# Nanobody mutants against a bacterial HTH merR-type domain-containing protein

Target, an HTH merR-type domain-containing protein: MKLDDLAAATGATVRQIRFLIGEGFVPPPEGGRTYARYGDAHVKAIRRFQRLKDLGFPNAAIRLLLDAREGVPVPVVEGVTLVIAPELLGSDAAVDQIVERTEARLRSALSSGAPKPRRRAAAGGAG

Starting nanobody, numbered sequentially along the chain: QWQLVESGGGLVQAGGSLRLSCTASGFTFSIYNMGWYRQTAGNEREWVALINMLSIIVYADSVKGRFTISRDNAKNTVYLQMNSLKPEDTAVYYCTAFKYDSRTNKGVEYWGQGTPVTVSS

Predicted complex (target, then binder):
């Protein structure tokens, strides 16, 4: 896609996109100066930057997060933290699948596995 | 009217520790991102640590492993525990509270008055 199409797809201005490329947050286009082409990788990089900005990270922090080989810790509750790869933040792909599998894994990890005593579970009694 | 009031700065020997506090008022603390910056004479302010409204934490490389940022939303306070202090950590430390909206490219940014920290060798 061309630069204007990239701007429309991400909601960023052309000026913002050029800034992000110049600062190294977004890869350069393919095809050189005359036939600059953009693809999915450019859309994903811009959306990733936008999401990290909305999470409150200044540019210096975003650069550190993206240069780090470890994921971003996202606390859920006390004692439970998700670690999410920076490239997944702002990705629309597989969100429902990730959420469903995460829920299942958390239920399994947090469950004692022990059945409750049957003495209180005599559900046949009218009450 | 908003306020950010830092405390806990002072003079400390290299290798020592200090704990900075910043107490906020006049805005809804829990929905703001909180951070610490520092400034040495003749230089621009540099970012030190951030804890966002979801308690996601990021440190500058120069302090990682030595400094710990935390927040207590019930007390409207952000802390910076500074351990293994070096003379290079000598600076005025500023507490900041901010929000940013990438769709409008606009934000709110509040700054404290700063608290000086001196680390002697």
């Amino acid at each position: 896609m061309k630069l204007d199409d990239l701007a429309a797809a991400t909601g960023a201005t052309v000026r913002q996109i050029r800034f992000l490329i110049g600062e190294g947050f977004v890869p350069p286009p393919e095809g050189g100066r005359t036939y600059a082409r953009y693809g999915d990788a450019h859309v994903k990089a811009i959306r990733r930057f936008q999401r990290l900005k909305d999470l409150g990270f200044p540019n210096a922090a975003i650069r550190l997060l993206l240069d780090a080989r470890e994921g971003v810790p996202v606390p859920v509750v006390e004692g439970v933290t998700l670690v999410i790869a920076p490239e997944l933040l702002g990705s629309d792909a597989a969100v429902d699948q990730i959420v469903e599998r995460t829920e299942a894994r958390l239920r399994s990890a947090l469950s004692s596995g022990a059945p409750k005593p049957r003495r209180r579970a005599a559900a046949g009694g009218a009450g | 009217q908003w306020q950010l009031v830092e405390s806990g700065g002072g003079l400390v020997q290299a290798g020592g520790s200090l704990r900075l506090s910043c107490t906020a008022s006049g805005f809804t603390f829990s929905i703001y991102n909180m951070g610490w910056y520092r400034q040495t004479a003749g230089n621009e302010r540099e970012w030190v640590a951030l804890i966002n409204m979801l308690s996601i934490i990021v440190y500058a490389d120069s302090v990682k492993g030595r400094f710990t940022i935390s927040r207590d939303n019930a007390k409207n306070t952000v802390y910076l525990q500074m351990n293994s202090l070096k003379p290079e950590d000598t600076a005025v430390y500023y507490c900041t509270a901010f929000k940013y909206d990438s769709r409008t490219n606009k934000g709110v940014e509040y700054w404290g008055q700063g608290t000086p920290v001196t680390v002697s060798s």

All structures and binding effects described here were predicted by a model, and none was measured in an experiment.

## The CDR3 and CDR2 loops

The nanobody mutant S102R ranked about level with the starting design, which remained the reference, the best design so far and the basis for the next mutant. Ser102 in CDR3 had rested against target Gln50 and hydrogen-bonded to target Asp54, both helical residues. Arginine lay against both and replaced the hydrogen bonding with a salt bridge to Asp54, apparently an even trade.

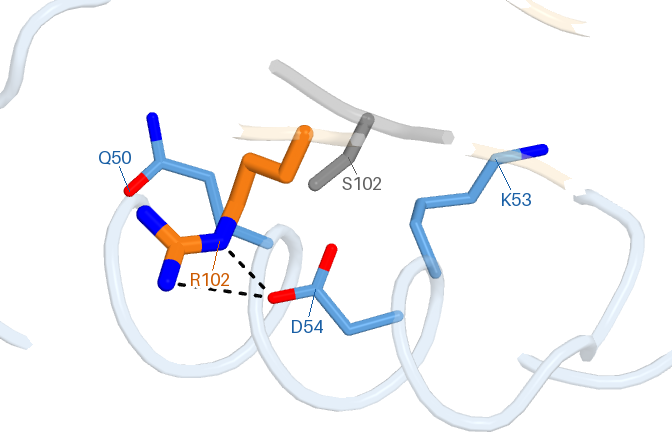
S102R beside target Gln50, Lys53 and Asp54, with the old side chain in gray, the new one in orange and the target residues in blue. Dashes in these pictures mark polar contacts in a single prediction; some don't hold up in repeat predictions, and the text doesn't count them.

N52W ranked lower than the reference. Asn52 in CDR2 had made a hydrogen bond to the backbone of target Leu55, and with tryptophan the nanobody could not be placed reliably. A short amide suits a close approach to a main chain, and the bulky indole probably could not reproduce that geometry.

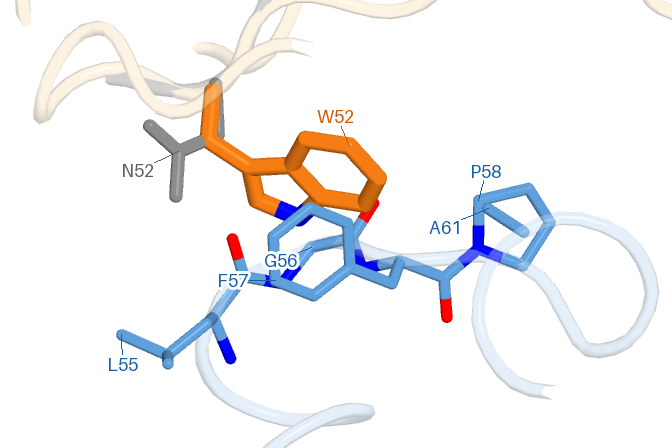
N52W laid onto the reference pose, near target Leu55, Gly56, Phe57 and Pro58.

E109D was predicted to diminish binding. Glu109 in CDR3 had no persistent contact with the target, yet shortening it by one methylene left the binding mode uncertain. The contacts did not explain this result.

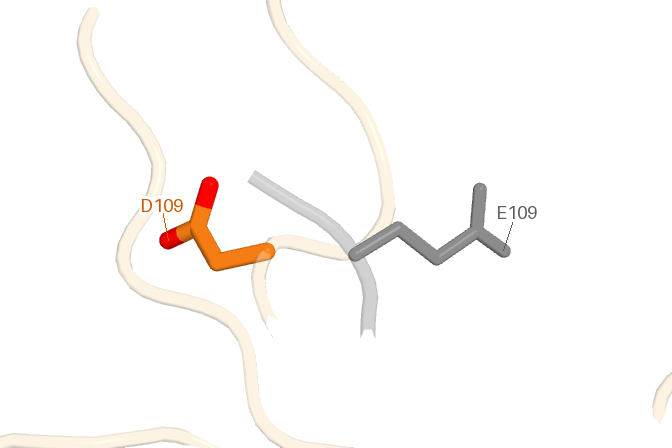
E109D, with no target residue close enough to be drawn.

With Y100W, predicted binding was essentially unchanged, and tyrosine was retained. Tyr100 in CDR3 had leaned on target Lys53, and tryptophan did the same. Either ring can cover the aliphatic stretch of a lysine, so the larger one seemed to offer nothing extra.

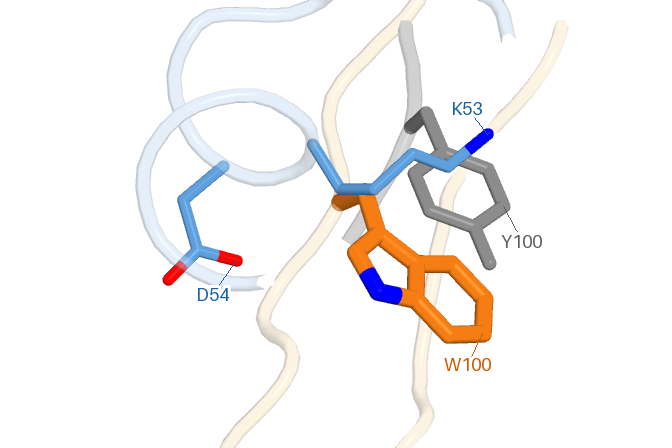
Y100W next to target Lys53 and Asp54.

The triple mutant N33H/N52Y/L54Y ranked lower. In the reference, Asn33 of CDR1 sat against target Gly56, while in CDR2 Asn52 bonded to the backbone of target Leu55 and Leu54 grazed that same residue. With rings at all three positions, no dependable complex emerged. Crowding at position 52 would agree with the N52W result, but the effects of the three mutations could not be separated.

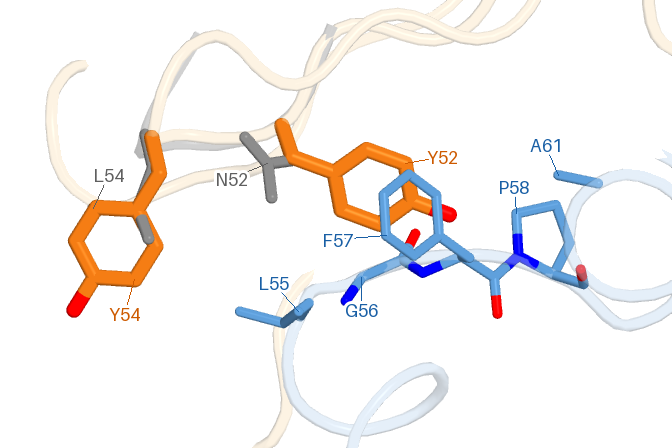
N52Y and L54Y laid onto the reference pose, with target Leu55, Gly56, Phe57 and Pro58.

L54I/I56L/D101N left the ranking about where it was and was not carried forward. In CDR2, Leu54 had only brushed target Leu55, and Ile56 had contacted target Phe57 and Val74. Asp101 in CDR3 had been close to the like-charged target Asp54. Removing that charge might have been expected to help, but the combination showed no net benefit. The mutant's placement was uncertain, so its new contacts could not be read.

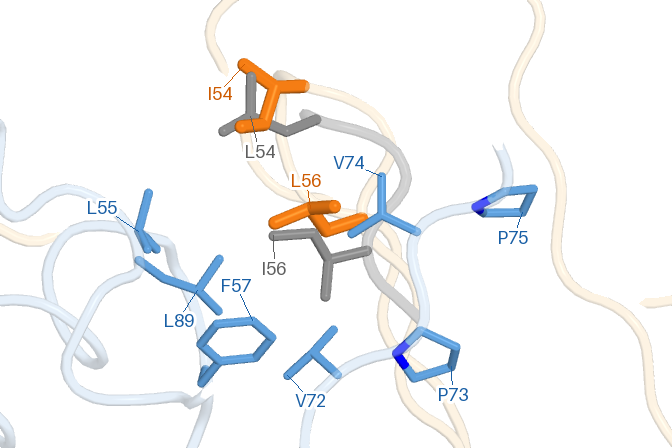
I56L and L54I among target residues including Leu55, Phe57, Val74 and Leu89.

## Around the target loop at Gly56, Phe57 and Pro58

L50Q/I56L/F98Q ranked far higher and became the reference. Leu50 in CDR2 had lain against target Phe57 and Pro58, whereas the nanobody's new Gln50 kept the Pro58 contact and hydrogen-bonded to the backbone of target Gly56. In CDR3, Phe98 had simply covered Gly56, while Gln98 both touched it and bonded to its backbone. Nanobody Leu56 kept the contact with target Val74 but not Phe57, and framework Trp47 gained a contact with target Pro58.

Glycine has no side chain to shield its backbone, so polar groups can reach it readily. The glutamines plausibly satisfied backbone groups that hydrophobic side chains could only bury, although this mutant alone could not assign the credit.

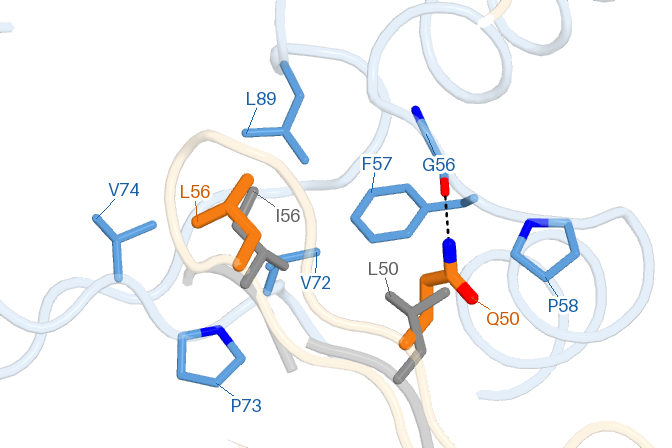
I56L and L50Q with target Gly56, Phe57, Pro58 and Val74.

Predicted binding was far weaker for Q98F than for the new reference. Restoring phenylalanine removed the amide that had bonded to the backbone of target Gly56, and the nanobody no longer had a well-defined position. Since its Gln50 and Leu56 were still present, this reversion showed that Gln98 mattered greatly in that background. It did not show whether Gln98 would have sufficed alone.

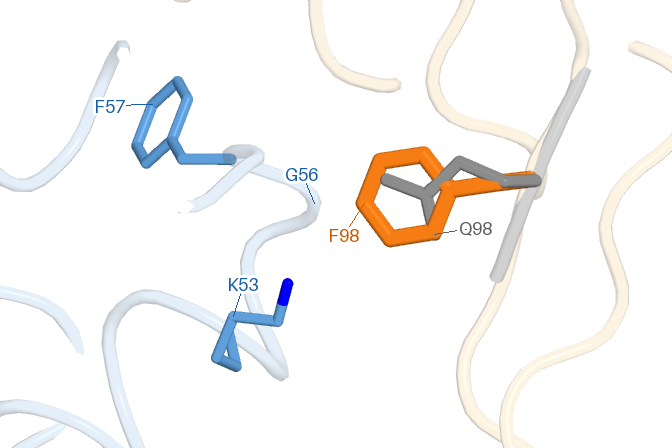
Q98F laid onto the reference pose, near target Lys53, Gly56 and Phe57.

Q50I/N52S/D101T ranked far lower. Nanobody Gln50 and Asn52 had bonded to the backbones of target Gly56 and Leu55, respectively, and Asp101 had sat near target Asp54. No trustworthy arrangement was found for the mutant. Isoleucine has no polar side-chain group and serine reaches less far than asparagine, so lost backbone bonding was a reasonable explanation, though no single mutation could be blamed.

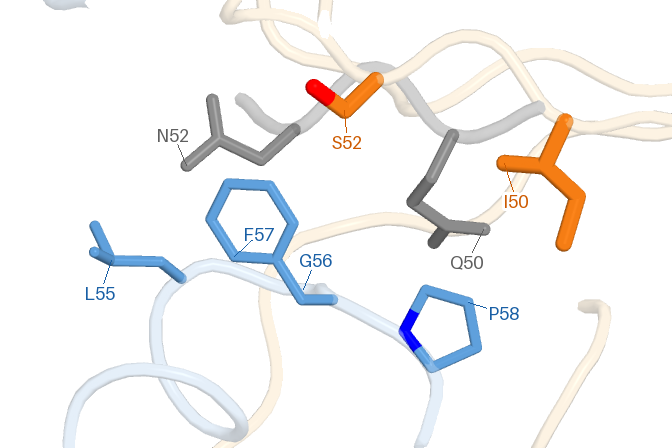
Q50I and N52S facing target Leu55, Gly56, Phe57 and Pro58.

Q98E was predicted to diminish binding sharply. Gln98 had touched target Gly56 and bonded to its backbone, while the glutamate mutant could not be positioned with confidence. Glutamate has nearly the shape of glutamine, but it is charged and its side chain cannot donate a hydrogen bond. Together with Q98F, this suggested that the position needed a neutral donor, probably for a backbone carbonyl.

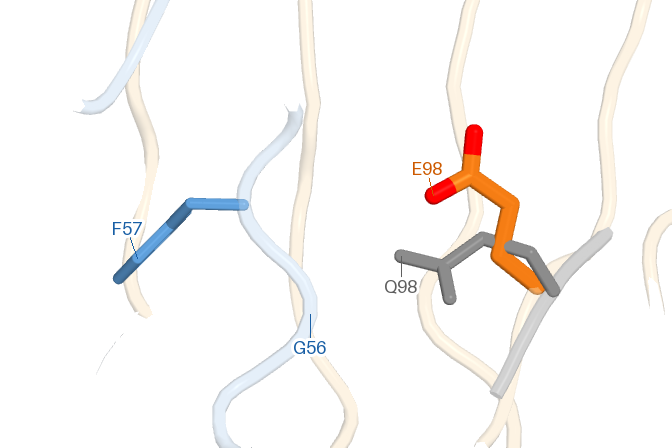
Q98E laid onto the reference pose, beside target Gly56 and Phe57.

For N33E, predicted binding was much weaker. Asn33 in CDR1 had rested on target Gly56, and the mutation left the complex poorly defined. A longer, charged side chain may have fitted badly so near the target backbone, where a carboxylate would shed water with little compensation.

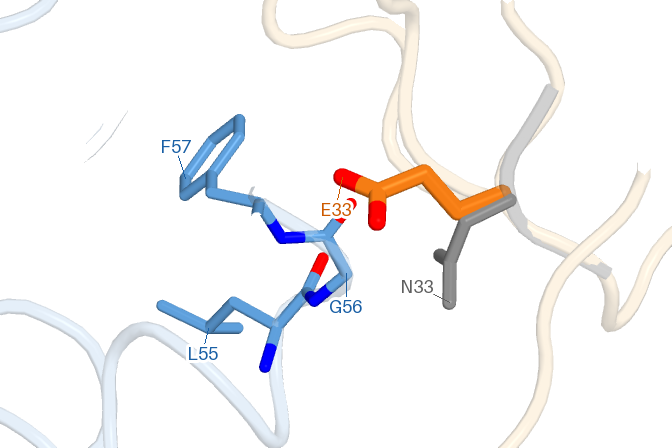
N33E laid onto the reference pose, with target Leu55, Gly56 and Phe57.

## The base of CDR3 and the end of CDR2

E109S ranked far below the reference. Nanobody Glu109 again had no lasting target contact to lose, yet the serine mutant had no reliable orientation. Both aspartate and serine had now fared worse here, so negative charge alone seemed insufficient. Glutamate may have supported the shape of CDR3, but the contacts gave no evidence on that.

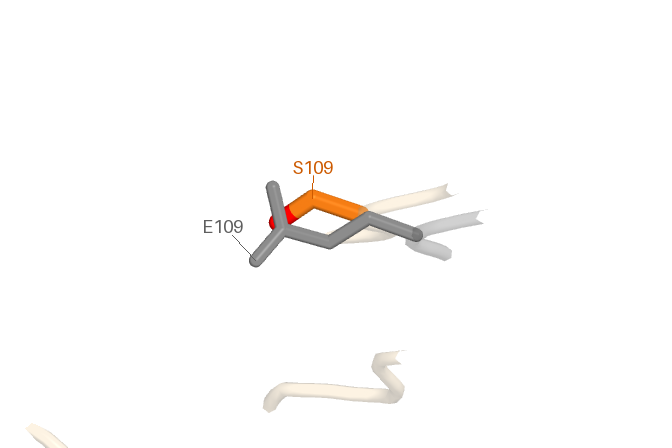
E109S, with no target residue near enough to appear.

V58F was predicted to diminish binding greatly. Val58 in CDR2 had nestled against a hydrophobic patch formed by target Phe57 and the helical Ala61 and Leu65. With phenylalanine, the model settled on no convincing complex. The ring suited the patch chemically but was probably too large or too rigid for the space.

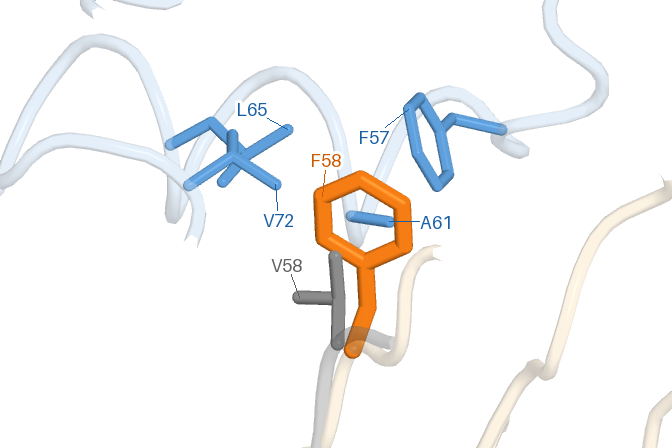
V58F laid onto the reference pose, against target Phe57, Ala61, Leu65 and Val72.

## The face over target Gly56 and Phe57

N33S was predicted to boost binding, and this mutant became the reference. Asn33 had only rested against target Gly56, whereas Ser33 also hydrogen-bonded to its backbone. The small hydroxyl side chain apparently fitted where the longer glutamate, and perhaps histidine, had not.

Other contacts shifted as well. Nanobody Met53 met target Leu55, and Tyr100 gained a hydrogen bond to target Gln16. Gln98 moved its packing from target Gly56 to Pro58 while keeping its backbone bond, and the nanobody's Gln50 lost its own bond to Gly56. The gain may therefore have reflected a broader resettling of the interface.

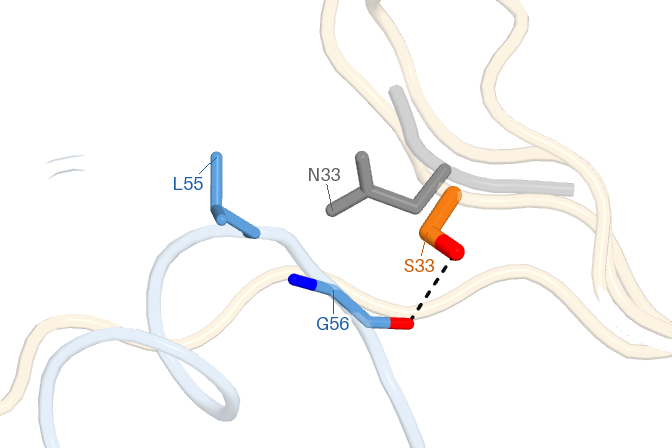
N33S beside target Leu55 and Gly56.

V58L made no appreciable difference to predicted binding, so valine stayed. In this reference Val58 contacted target Phe57 and Leu65, and leucine reached the same residues. Set beside V58F, this suggested that the patch tolerated a slightly larger aliphatic side chain much better than an aromatic ring.

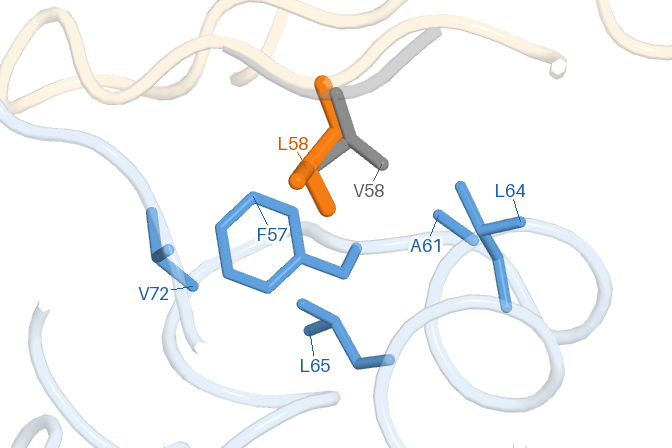
V58L with target Phe57, Ala61, Leu64 and Leu65.

Q50F/M53N/Q98V ranked far lower. Nanobody Phe50 kept the glutamine's contacts with target Phe57 and Pro58 and added Gly56. However, Asn53 only skimmed target Leu55, where methionine had packed, and Val98 scarcely reached Gly56, where glutamine had made a hydrogen bond. Ser33 also lost its bond to that backbone.

Elsewhere, nanobody Trp47 and Asn52 lost packing against target Pro58 and Phe57, respectively, while Leu56 and Val58 gained it against target Phe57 and Ala61. The added hydrophobic contact apparently could not make up for the lost bonds and packing. That agreed with the other replacements of Gln98, although all three mutations may have contributed.

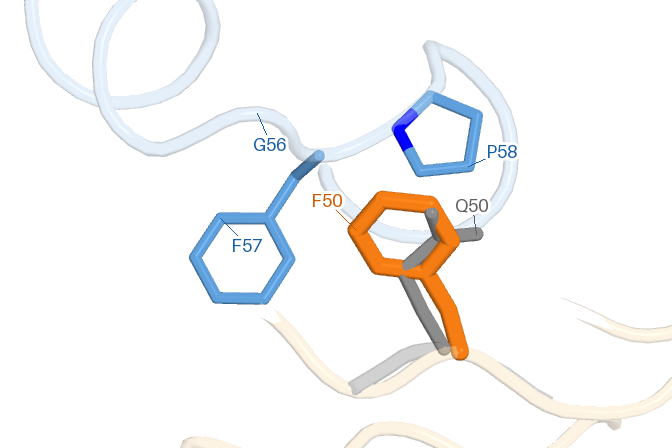
Q50F against target Gly56, Phe57 and Pro58.

## The whole interface

The best design overall was N33S/L50Q/I56L/F98Q, which ranked far higher than the start and had a confidently predicted interface.

Final nanobody: QWQLVESGGGLVQAGGSLRLSCTASGFTFSIYSMGWYRQTAGNEREWVAQINMLSLIVYADSVKGRFTISRDNAKNTVYLQMNSLKPEDTAVYYCTAQKYDSRTNKGVEYWGQGTPVTVSS

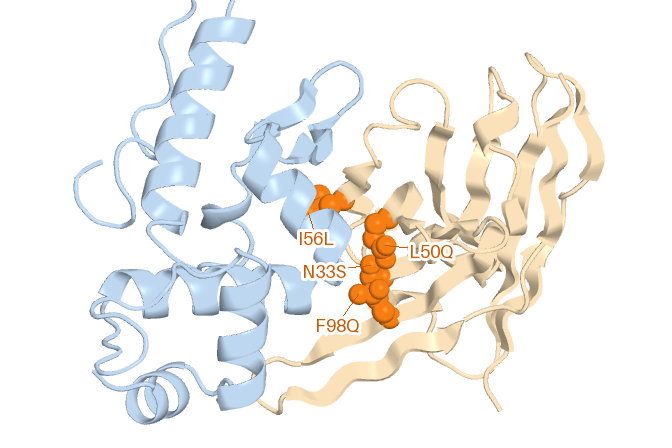
The whole final complex, with the target in pale blue, the nanobody in pale orange and the side chains that differ from the start as orange spheres.

The predictions favored neutral polar side chains directed at the target backbone around Leu55 and Gly56. On the nanobody, these were a glutamine at 98, a small serine at 33 and an asparagine at 52, each supported by single mutations. Nanobody Gln50 lay over target Phe57 and Pro58, though its individual contribution, like that of Leu56, was never isolated.

Hydrophobic contacts surrounded this polar center. Nanobody Trp47 covered target Pro58, Ala60 and Ala61, Met53 met target Leu55, and Leu56 reached target Val74 and Leu89. Either valine or leucine at 58 suited target Phe57 and Leu65. In CDR3, Tyr100 and Asn105 bonded to target Gln16, and earlier mutants showed some latitude, with tyrosine or tryptophan at 100 and serine or arginine at 102 ranking alike.

The predictions disfavored large rings at nanobody positions 52, 58 and 98, glutamate at 33 or 98, and replacement of Glu109 by aspartate or serine. Above all, they favored giving the backbone of target Gly56 hydrogen-bond partners over covering it with hydrophobic bulk.